The target is the uncharacterized protein CA_C3711 from Clostridium acetobutylicum.

Target sequence: MSERIDISIELNGQQLDFCIPTEITMGRFTELMHQVLKGGVMPQNWTLKLKDKNIKVDDTDLIKELPIGSGDVFCILPTQERQENLNENI

Starting antibody Fv, with heavy (HC) and light (LC) chains each numbered sequentially: VH: QVQLQQWGAGLLKPSETLSLTCAVYGGSVRGHLLSWIRQPPGKGLEWIGEIAIGEIIQYNPSLKSRVTMSVDTSKNQFSLKVSSVTAADTAVYFCARGDEDTHVIDVWGKGTTVTVSS VL: QSVLTQPPSASGTPGQRVSISCSGSSSNIESSEVWWYQQLPGTAPKLLIFDNDERPSGVPDRFSGSKSGTSASLAISGLRSEDEADYYCAAKDYRLQERVFGTGTKVTVL

The two are predicted to dock like this:
């Protein structure tokens, strides 16, 4: 149906593989991963950061419109809870 | 009460593609975990993969290169394909639905026996 | 791939108590709720215990679960011939973010 890519999330020295849709926003992808990745190994507050690619990504960007494809790796980036927590991407 | 009905071809030759479908009755595929689990003859349960929240798919790493899962919300169904089958893929295959928050699987299909001939 | 270790078999006579252990690790059993499934011959697994020690509606109270540290246990008191089945523990492994099942225990009623 919709186009999908295989990406990895680096967590505690391991790469965990996921197949994700590309017709979702980065914000939606982050929301989904908050529901999928659970347990005490996860920081209290965190976001996803693309590893080894220094691109600016906004929560409203569609994944299919970003230079993101199969084989790309995301890191867990701990964040501080703040008053300005609206869909920030670092 | 939620029930799962599953179907697909049960006899395959080596190198063929296994294709199974699971339909949900009395409930929805939306907002649920959708899983496939298999059980080789006389052996235990092996998780194949799951679709979380209808969007994120995770596969058992040992099977990842050969497995494709999908959901069709308009038909209230989800599907499994396993390519390049061998005799090691002979098993009973179960579809299952679970809770999105607790990840508990509490509804199982009746199983489909799949035999890969030698 | 993580797996939870169970004894391959357990047995008892009618009326006896049978216990099934499930050994895991800090990343799974210790950190996760534990579930138990009963699988009667030729049928699909059925949820028997959830959240370590809770029974779904329709499961007799002679089935009980417990968890301590990296191990869980299922106990069947007042063993009956209809309890002859395979039993599987399950948990989430949070280090791997994966679902894991136990190796299974065949309970035989003598």
């Amino acid at each position: 149906m919709s186009e999908r890519i295989d990406i990895s999330i680096e967590l505690n020295g391991q790469q965990l593989d996921f197949c994700i849709p590309t017709e979702i926003t980065m914000g939606r992808f982050t929301e989904l991963m908050h529901q999928v990745l659970k347990g005490g190994v996860m920081p209290q507050n965190w976001t996803l950061k693309l590893k080894d690619k220094n691109i600016k990504v906004d929560d409203t960007d569609l994944i299919k419109e970003l230079p993101i494809g199969s084989g790309d790796v995301f890191c867990i980036l701990p964040t501080q809870e703040r008053q300005e927590n609206l869909n920030e991407n670092i | 009460q939620v029930q799962l009905q599953q179907w697909g071809a049960g006899l395959l030759k080596p190198s063929e593609t296994l294709s199974l479908t699971c339909a949900v009755y009395g409930g929805s595929v939306r907002g649920h975990l959708l899983s496939w689990i298999r059980q080789p003859p006389g052996k235990g349960l092996e998780w194949i993969g799951e679709i979380a929240i209808g969007e994120i798919i995770q596969y058992n790493p040992s099977l990842k290169s050969r497995v494709t899962m999908s959901v069709d919300t308009s038909k209230n169904q989800f599907s499994l394909k396993v390519s390049s089958v061998t005799a090691a893929d002979t098993a009973v295959y179960f579809c299952a639905r679970g809770d999105e928050d607790t990840h508990v699987i509490d509804v199982w299909g009746k199983g489909t026996t799949v035999t890969v001939s030698s | 791939q993580s797996v939870l270790t169970q004894p391959p078999s357990a047995s008892g006579t009618p009326g006896q108590r049978v216990s099934i252990s499930c050994s895991g690790s800090s990343s799974n059993i210790e950190s996760s709720e534990v579930w138990w499934y009963q699988q009667l011959p030729g049928t699909a697994p059925k949820l028997l215990i959830f959240d370590n020690d809770e029974r779904p509606s329709g499961v007799p109270d002679r089935f009980s679960g417990s968890k301590s540290g990296t191990s869980a246990s299922l106990a069947i008191s007042g063993l009956r011939s209809e309890d002859e089945a395979d039993y599987y523990c399950a948990a989430k492994d949070y280090r791997l973010q994966e679902r894991v099942f136990g190796t299974g225990t065949k309970v035989t009623v003598l």

All structures and outcomes here are computed rather than measured, so real binding may differ.

Problem: What does LC E33D + L96T do to the starting design?

Solution: Predicted binding is reduced, and the start remains the incumbent. Neither glutamate nor aspartate at LC 33, in CDR-L1, holds a lasting contact. In CDR-L3, LC Thr96 grazes target Gln14 and Leu16 just as leucine does. Some contacts even appear elsewhere, so the interface offers no clear reason for the decline.

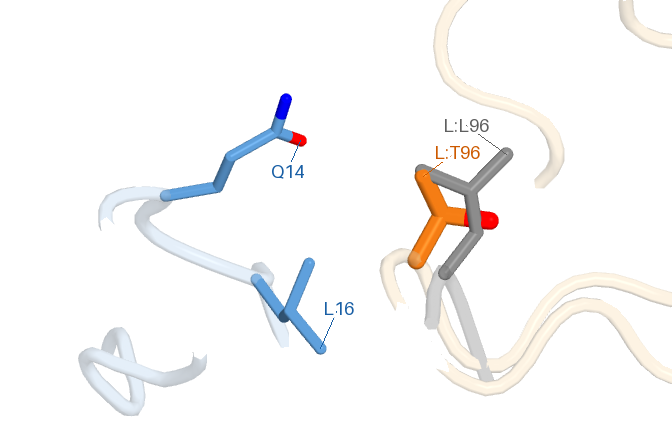
LC L96T beside target Gln14 and Leu16, with the old side chain in gray, the new one in orange and target residues in blue. Each close-up shows one of several predicted models, with close polar atoms joined by dashes; the text counts only contacts that most of the models share.

Problem: How does HC E100A, in CDR-H3, compare?

Solution: It is predicted to bind far more tightly and becomes the incumbent. HC Glu100 only brushes target Gln35 and Lys38, and alanine keeps a light touch on Gln35. The gains are hydrogen bonds elsewhere: HC Asp101 to target Gln35, HC His103 to that residue's backbone, and the HC Gly54 backbone to target Arg4. Removing a long, charged side chain with no firm partner may let the loop settle against the target helix.

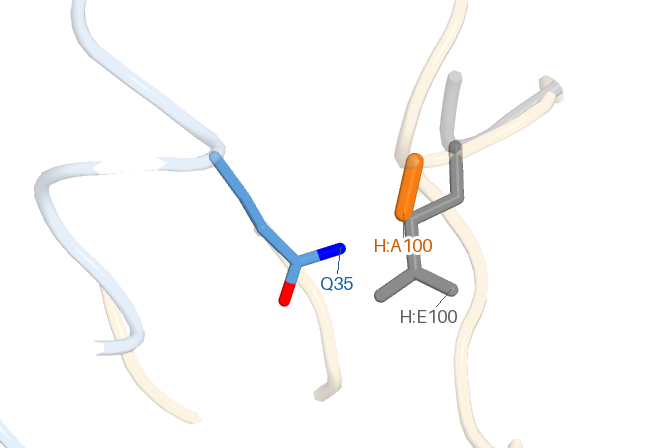
HC E100A next to target Gln35.

Problem: What happens with HC Q58Y + LC Y94S?

Solution: Predicted binding is essentially unchanged, so the incumbent stays. In CDR-H2, HC Tyr58 keeps glutamine's contact with target Phe18 and also reaches Val36. LC Tyr94 rests against target Lys38 and Gly39, whereas the smaller serine only skims that loop. The substitutions could offset each other, or both could matter little.

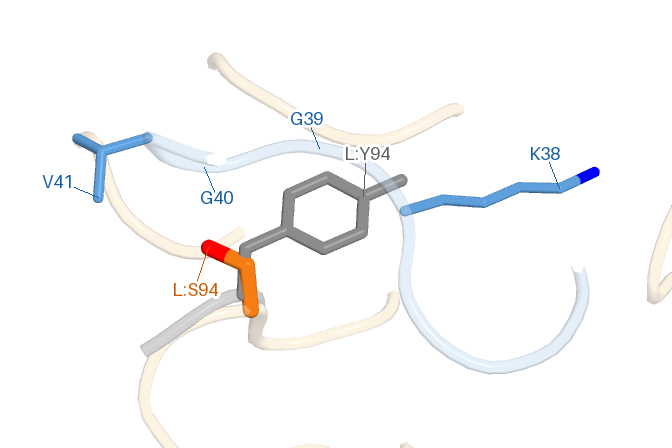
LC Y94S with target Lys38, Gly39, Gly40 and Val41.

Problem: Does LC S32N + L96T make a difference?

Solution: The variant ties with the incumbent in silico and is set aside. LC Asn32 just reaches target Lys38 to Gly40, where serine has no stable contact, and LC Thr96 stays peripheral. The LC Ser31 backbone gains a hydrogen bond to the target Gly40 backbone, while LC Tyr94 trades target Lys38 and Gly39 for Asn12 and Val41.

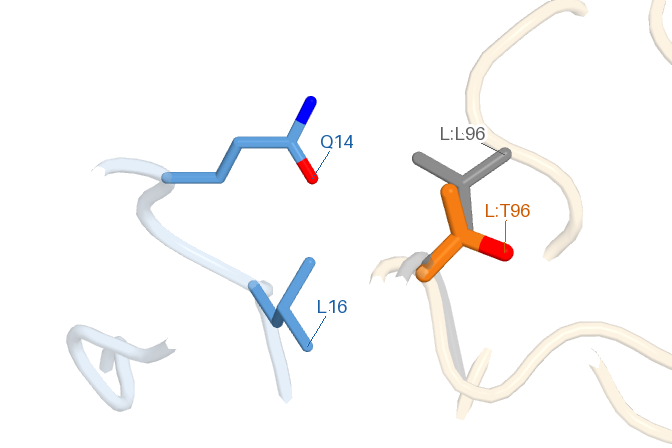
LC L96T near target Gln14 and Leu16.

Problem: How does HC Q58D + LC L96Y fare?

Solution: Predicted affinity decreases sharply, and the pair is dropped. HC Asp58 still lies against target Phe18, but LC Tyr96 loses leucine's faint contact with target Leu16. HC Gly54, Glu55 and Lys64 also lose contacts with target Arg4, Pro21 and Asp17, respectively. A carboxylate may be poorly suited beside the target's nonpolar Phe18 and acidic Asp17, though the light chain substitution could share the blame.

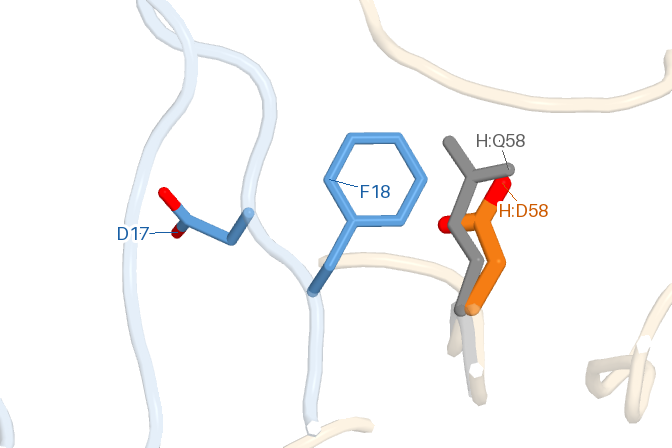
HC Q58D beside target Asp17 and Phe18.

Problem: What does HC Q58Y do alone?

Solution: It leaves predicted affinity about level and is not kept. The ring again adds target Val36 to the Phe18 contact. Elsewhere, contacts come and go, with LC Gln97 losing its hydrogen bond to the target Lys38 backbone. The site appears to have room for an aromatic ring without rewarding it.

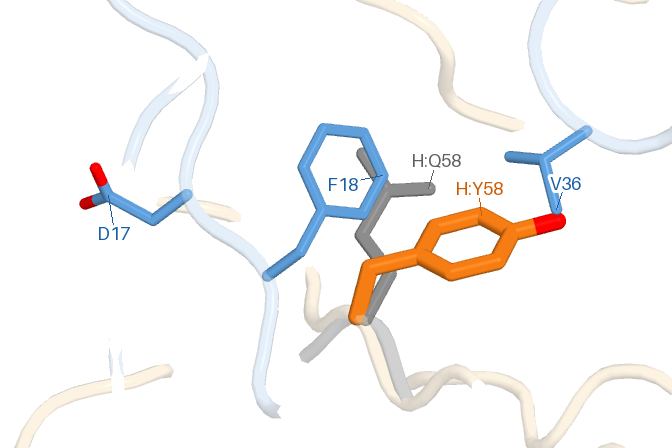
HC Q58Y with target Asp17, Phe18 and Val36.

Problem: What is the effect of HC Q58K + LC Y94D?

Solution: This variant is predicted to bind far more weakly, so the incumbent stands. The original residues lean on target Phe18 and on Lys38 and Gly39, respectively, but the variant cannot be placed reliably on the target, leaving no contacts to interpret. Both charges at HC 58 now coincide with large losses. That suggests a preference for neutral residues, although neither charge is tested alone.

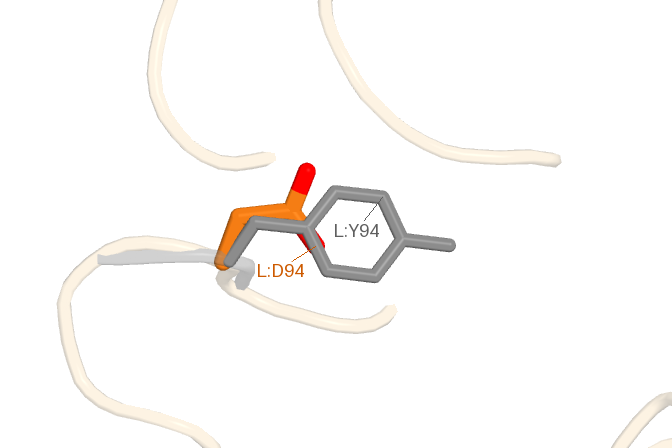
LC Y94D, with the old binder overlaid on the new pose and no target residue near enough to draw.

Problem: Where does HC H103F + LC Y94S rank?

Solution: It underperforms the incumbent in silico and is discarded. HC His103 hydrogen bonds to the target Gln35 backbone and sits against Val36 and Lys38, while phenylalanine finds no lasting contact. LC 94 shifts from target Lys38 and Gly39 to Val41, and HC Asp101 loses its hydrogen bonds to target Gln35 and Lys38. A broader loosening of CDR-H3 may be responsible, but the loss cannot be assigned to either substitution.

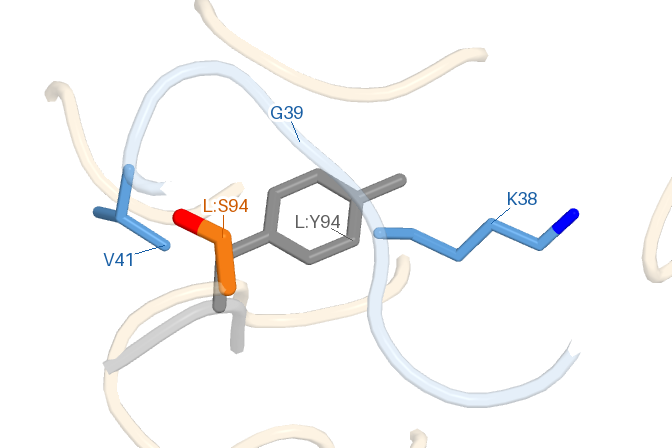
LC Y94S near target Lys38, Gly39 and Val41.

Problem: How does the design respond to HC Q58H?

Solution: Predicted binding is about the same, and glutamine stays. Histidine preserves the contact with target Phe18, consistent with a site that accepts various largely uncharged side chains. HC Ile57 gains packing against target Cys19, while HC Asp101 gives up its hydrogen bond to target Gln35.

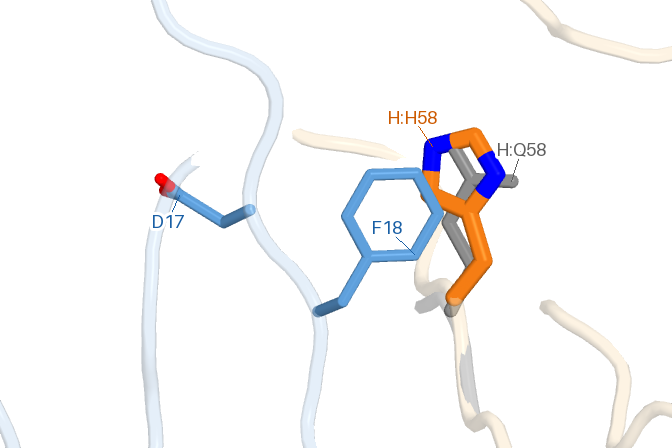
HC Q58H beside target Asp17 and Phe18.

Problem: What comes of LC S31D + Y94S?

Solution: Predicted affinity increases slightly, and both substitutions join HC E100A in the incumbent. LC Ser31 has no consistent partner, but aspartate nestles against target Gly39 and hydrogen bonds to the Gly40 backbone. LC Ser94 exchanges tyrosine's packing for glancing contacts. Glycines leave their backbone accessible to short polar side chains, which may explain the gain, though the aspartate is not tested separately.

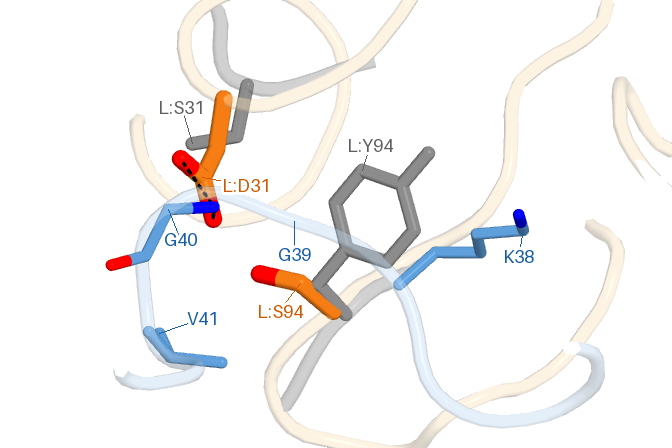
LC S31D + Y94S along target Lys38, Gly39, Gly40 and Val41.

Problem: Does LC L96T matter by itself?

Solution: Predicted binding holds steady, and leucine is retained. Either residue only skirts target Gln14 and Leu16, so swapping a nonpolar side chain for a small polar one probably changes little buried surface. Nearby, LC Arg95 and Gln97 gain packing, while LC Lys92 loses a hydrogen bond to the target Val36 backbone.

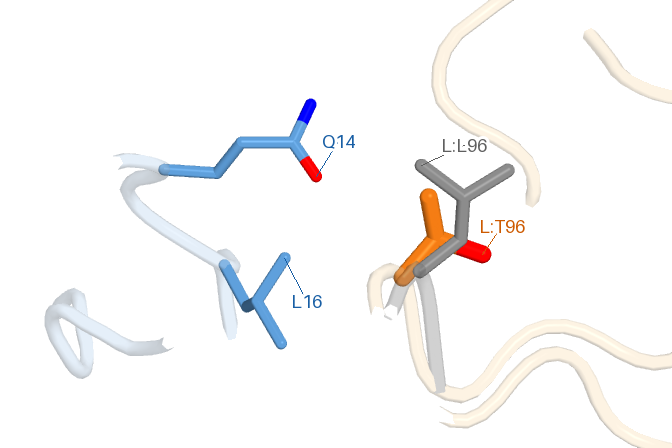
LC L96T alongside target Gln14 and Leu16.

Problem: How does HC I53P + LC S32N perform?

Solution: It slightly outperforms the incumbent in silico and takes its place. HC Ile53 presses on target Leu32 and Gln35, which proline meets only lightly, and LC Asn32 adds faint contacts with target Lys38 and Gly39. HC Glu55 gains a salt bridge to target Arg4 while leaving Pro21 and Leu32, and HC Gly54 loses its bond to that arginine. Proline's restricted backbone may favor a different CDR-H2 shape, but the credit belongs to the pair.

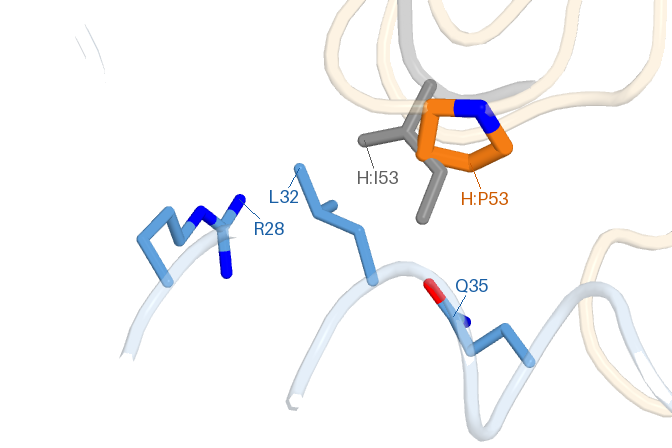
HC I53P near target Arg28, Leu32 and Gln35.

Problem: What follows from HC H103W?

Solution: Predicted affinity barely moves, so histidine stays. Tryptophan lacks the hydrogen bond to the target Gln35 backbone and only grazes Gln35 and Val36. New packing by HC Ala100, LC Lys92 and LC Ser94 on target Gln35, Lys38 and Gly39, respectively, may compensate.

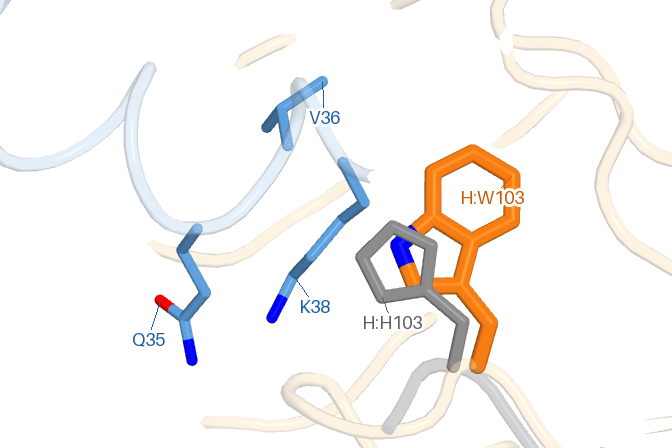
HC H103W with target Gln35, Val36 and Lys38.

Problem: Where does HC I57V + LC S94H land?

Solution: It matches the incumbent in silico and is not carried forward. HC 57 hydrogen bonds to target Cys19 from backbone to backbone, which valine can do as well as isoleucine. LC His94 makes fuller contact than serine with target Gly39 to Val41, including a hydrogen bond to the Val41 backbone, yet the added contacts bring no evident advantage.

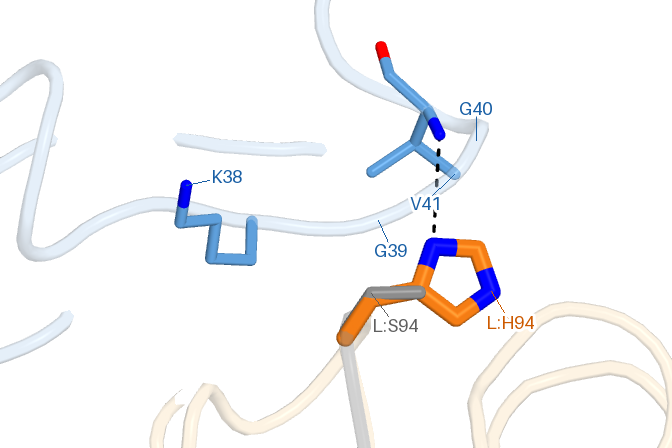
LC S94H beside target Lys38, Gly39, Gly40 and Val41.

Problem: What does HC H103I change?

Solution: Predicted binding is effectively unchanged, and the incumbent remains. Isoleucine replaces histidine's hydrogen bond and packing with a marginal touch on target Lys38, which LC Lys92 now packs against. HC Ile56 trades target Val36 for Phe18 and Met33. Since tryptophan is also tolerated, losing histidine's bond is unlikely to be the whole explanation for the phenylalanine variant's decline.

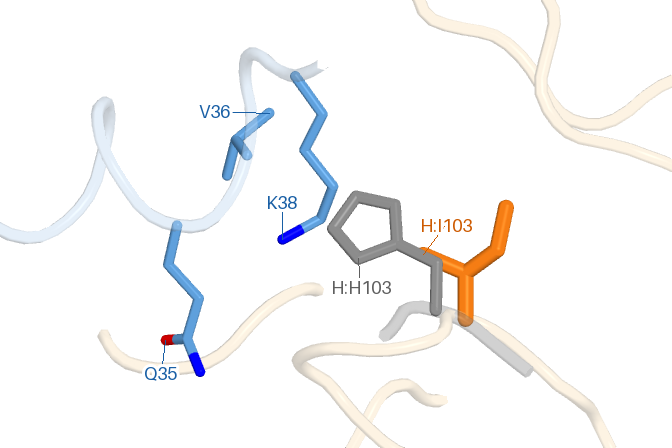
HC H103I near target Gln35, Val36 and Lys38.

The best design overall carries HC I53P + E100A and LC S31D + S32N + Y94S. It is predicted to bind far more tightly than the start, with a confidently modelled interface.

Its sequence: VH: QVQLQQWGAGLLKPSETLSLTCAVYGGSVRGHLLSWIRQPPGKGLEWIGEIAPGEIIQYNPSLKSRVTMSVDTSKNQFSLKVSSVTAADTAVYFCARGDADTHVIDVWGKGTTVTVSS VL: QSVLTQPPSASGTPGQRVSISCSGSSSNIEDNEVWWYQQLPGTAPKLLIFDNDERPSGVPDRFSGSKSGTSASLAISGLRSEDEADYYCAAKDSRLQERVFGTGTKVTVL

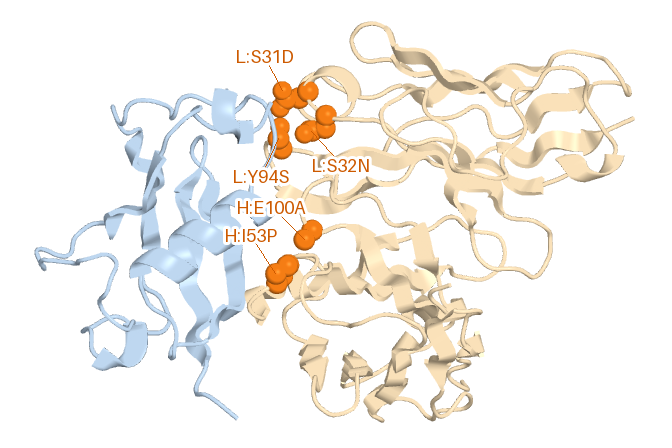
The final complex, with the target in pale blue, the binder in pale orange and side chains that differ from the start as orange spheres.

The predictions favor a binder that engages the target's strands, helix and following loop together. HC Ile56 supplies a nonpolar side chain for target Ile20, Phe29, Leu32 and Val36, while the HC 57 backbone pairs with target Cys19. Acidic HC Glu55 meets target Arg4, and HC Lys64 lies against target Asp17. LC Lys92, Arg95 and Gln97 offer hydrogen bonds to target Val36, Gln14 and Lys38, respectively, with the glutamine also covering target Leu11, Leu16 and Leu37. Apart from HC 57, these positions are never varied, so their roles rest on modelled contacts alone.

The clearest preference is for small, neutral alanine over glutamate at HC 100, where neighboring HC Asp101 and His103 engage target Gln35 and Lys38. Glutamine, histidine and tyrosine all suit HC 58, and HC 103 accepts tryptophan or isoleucine. Smaller gains come with short polar residues at LC 31, 32 and 94, facing the target's glycine-containing loop, and with proline at HC 53, all introduced in pairs.

The predictions argue most strongly against the combinations that put a charge at HC 58, beside target Phe18, and also against HC H103F + LC Y94S and LC E33D + L96T. Extra contacts alone do not reliably improve predicted binding.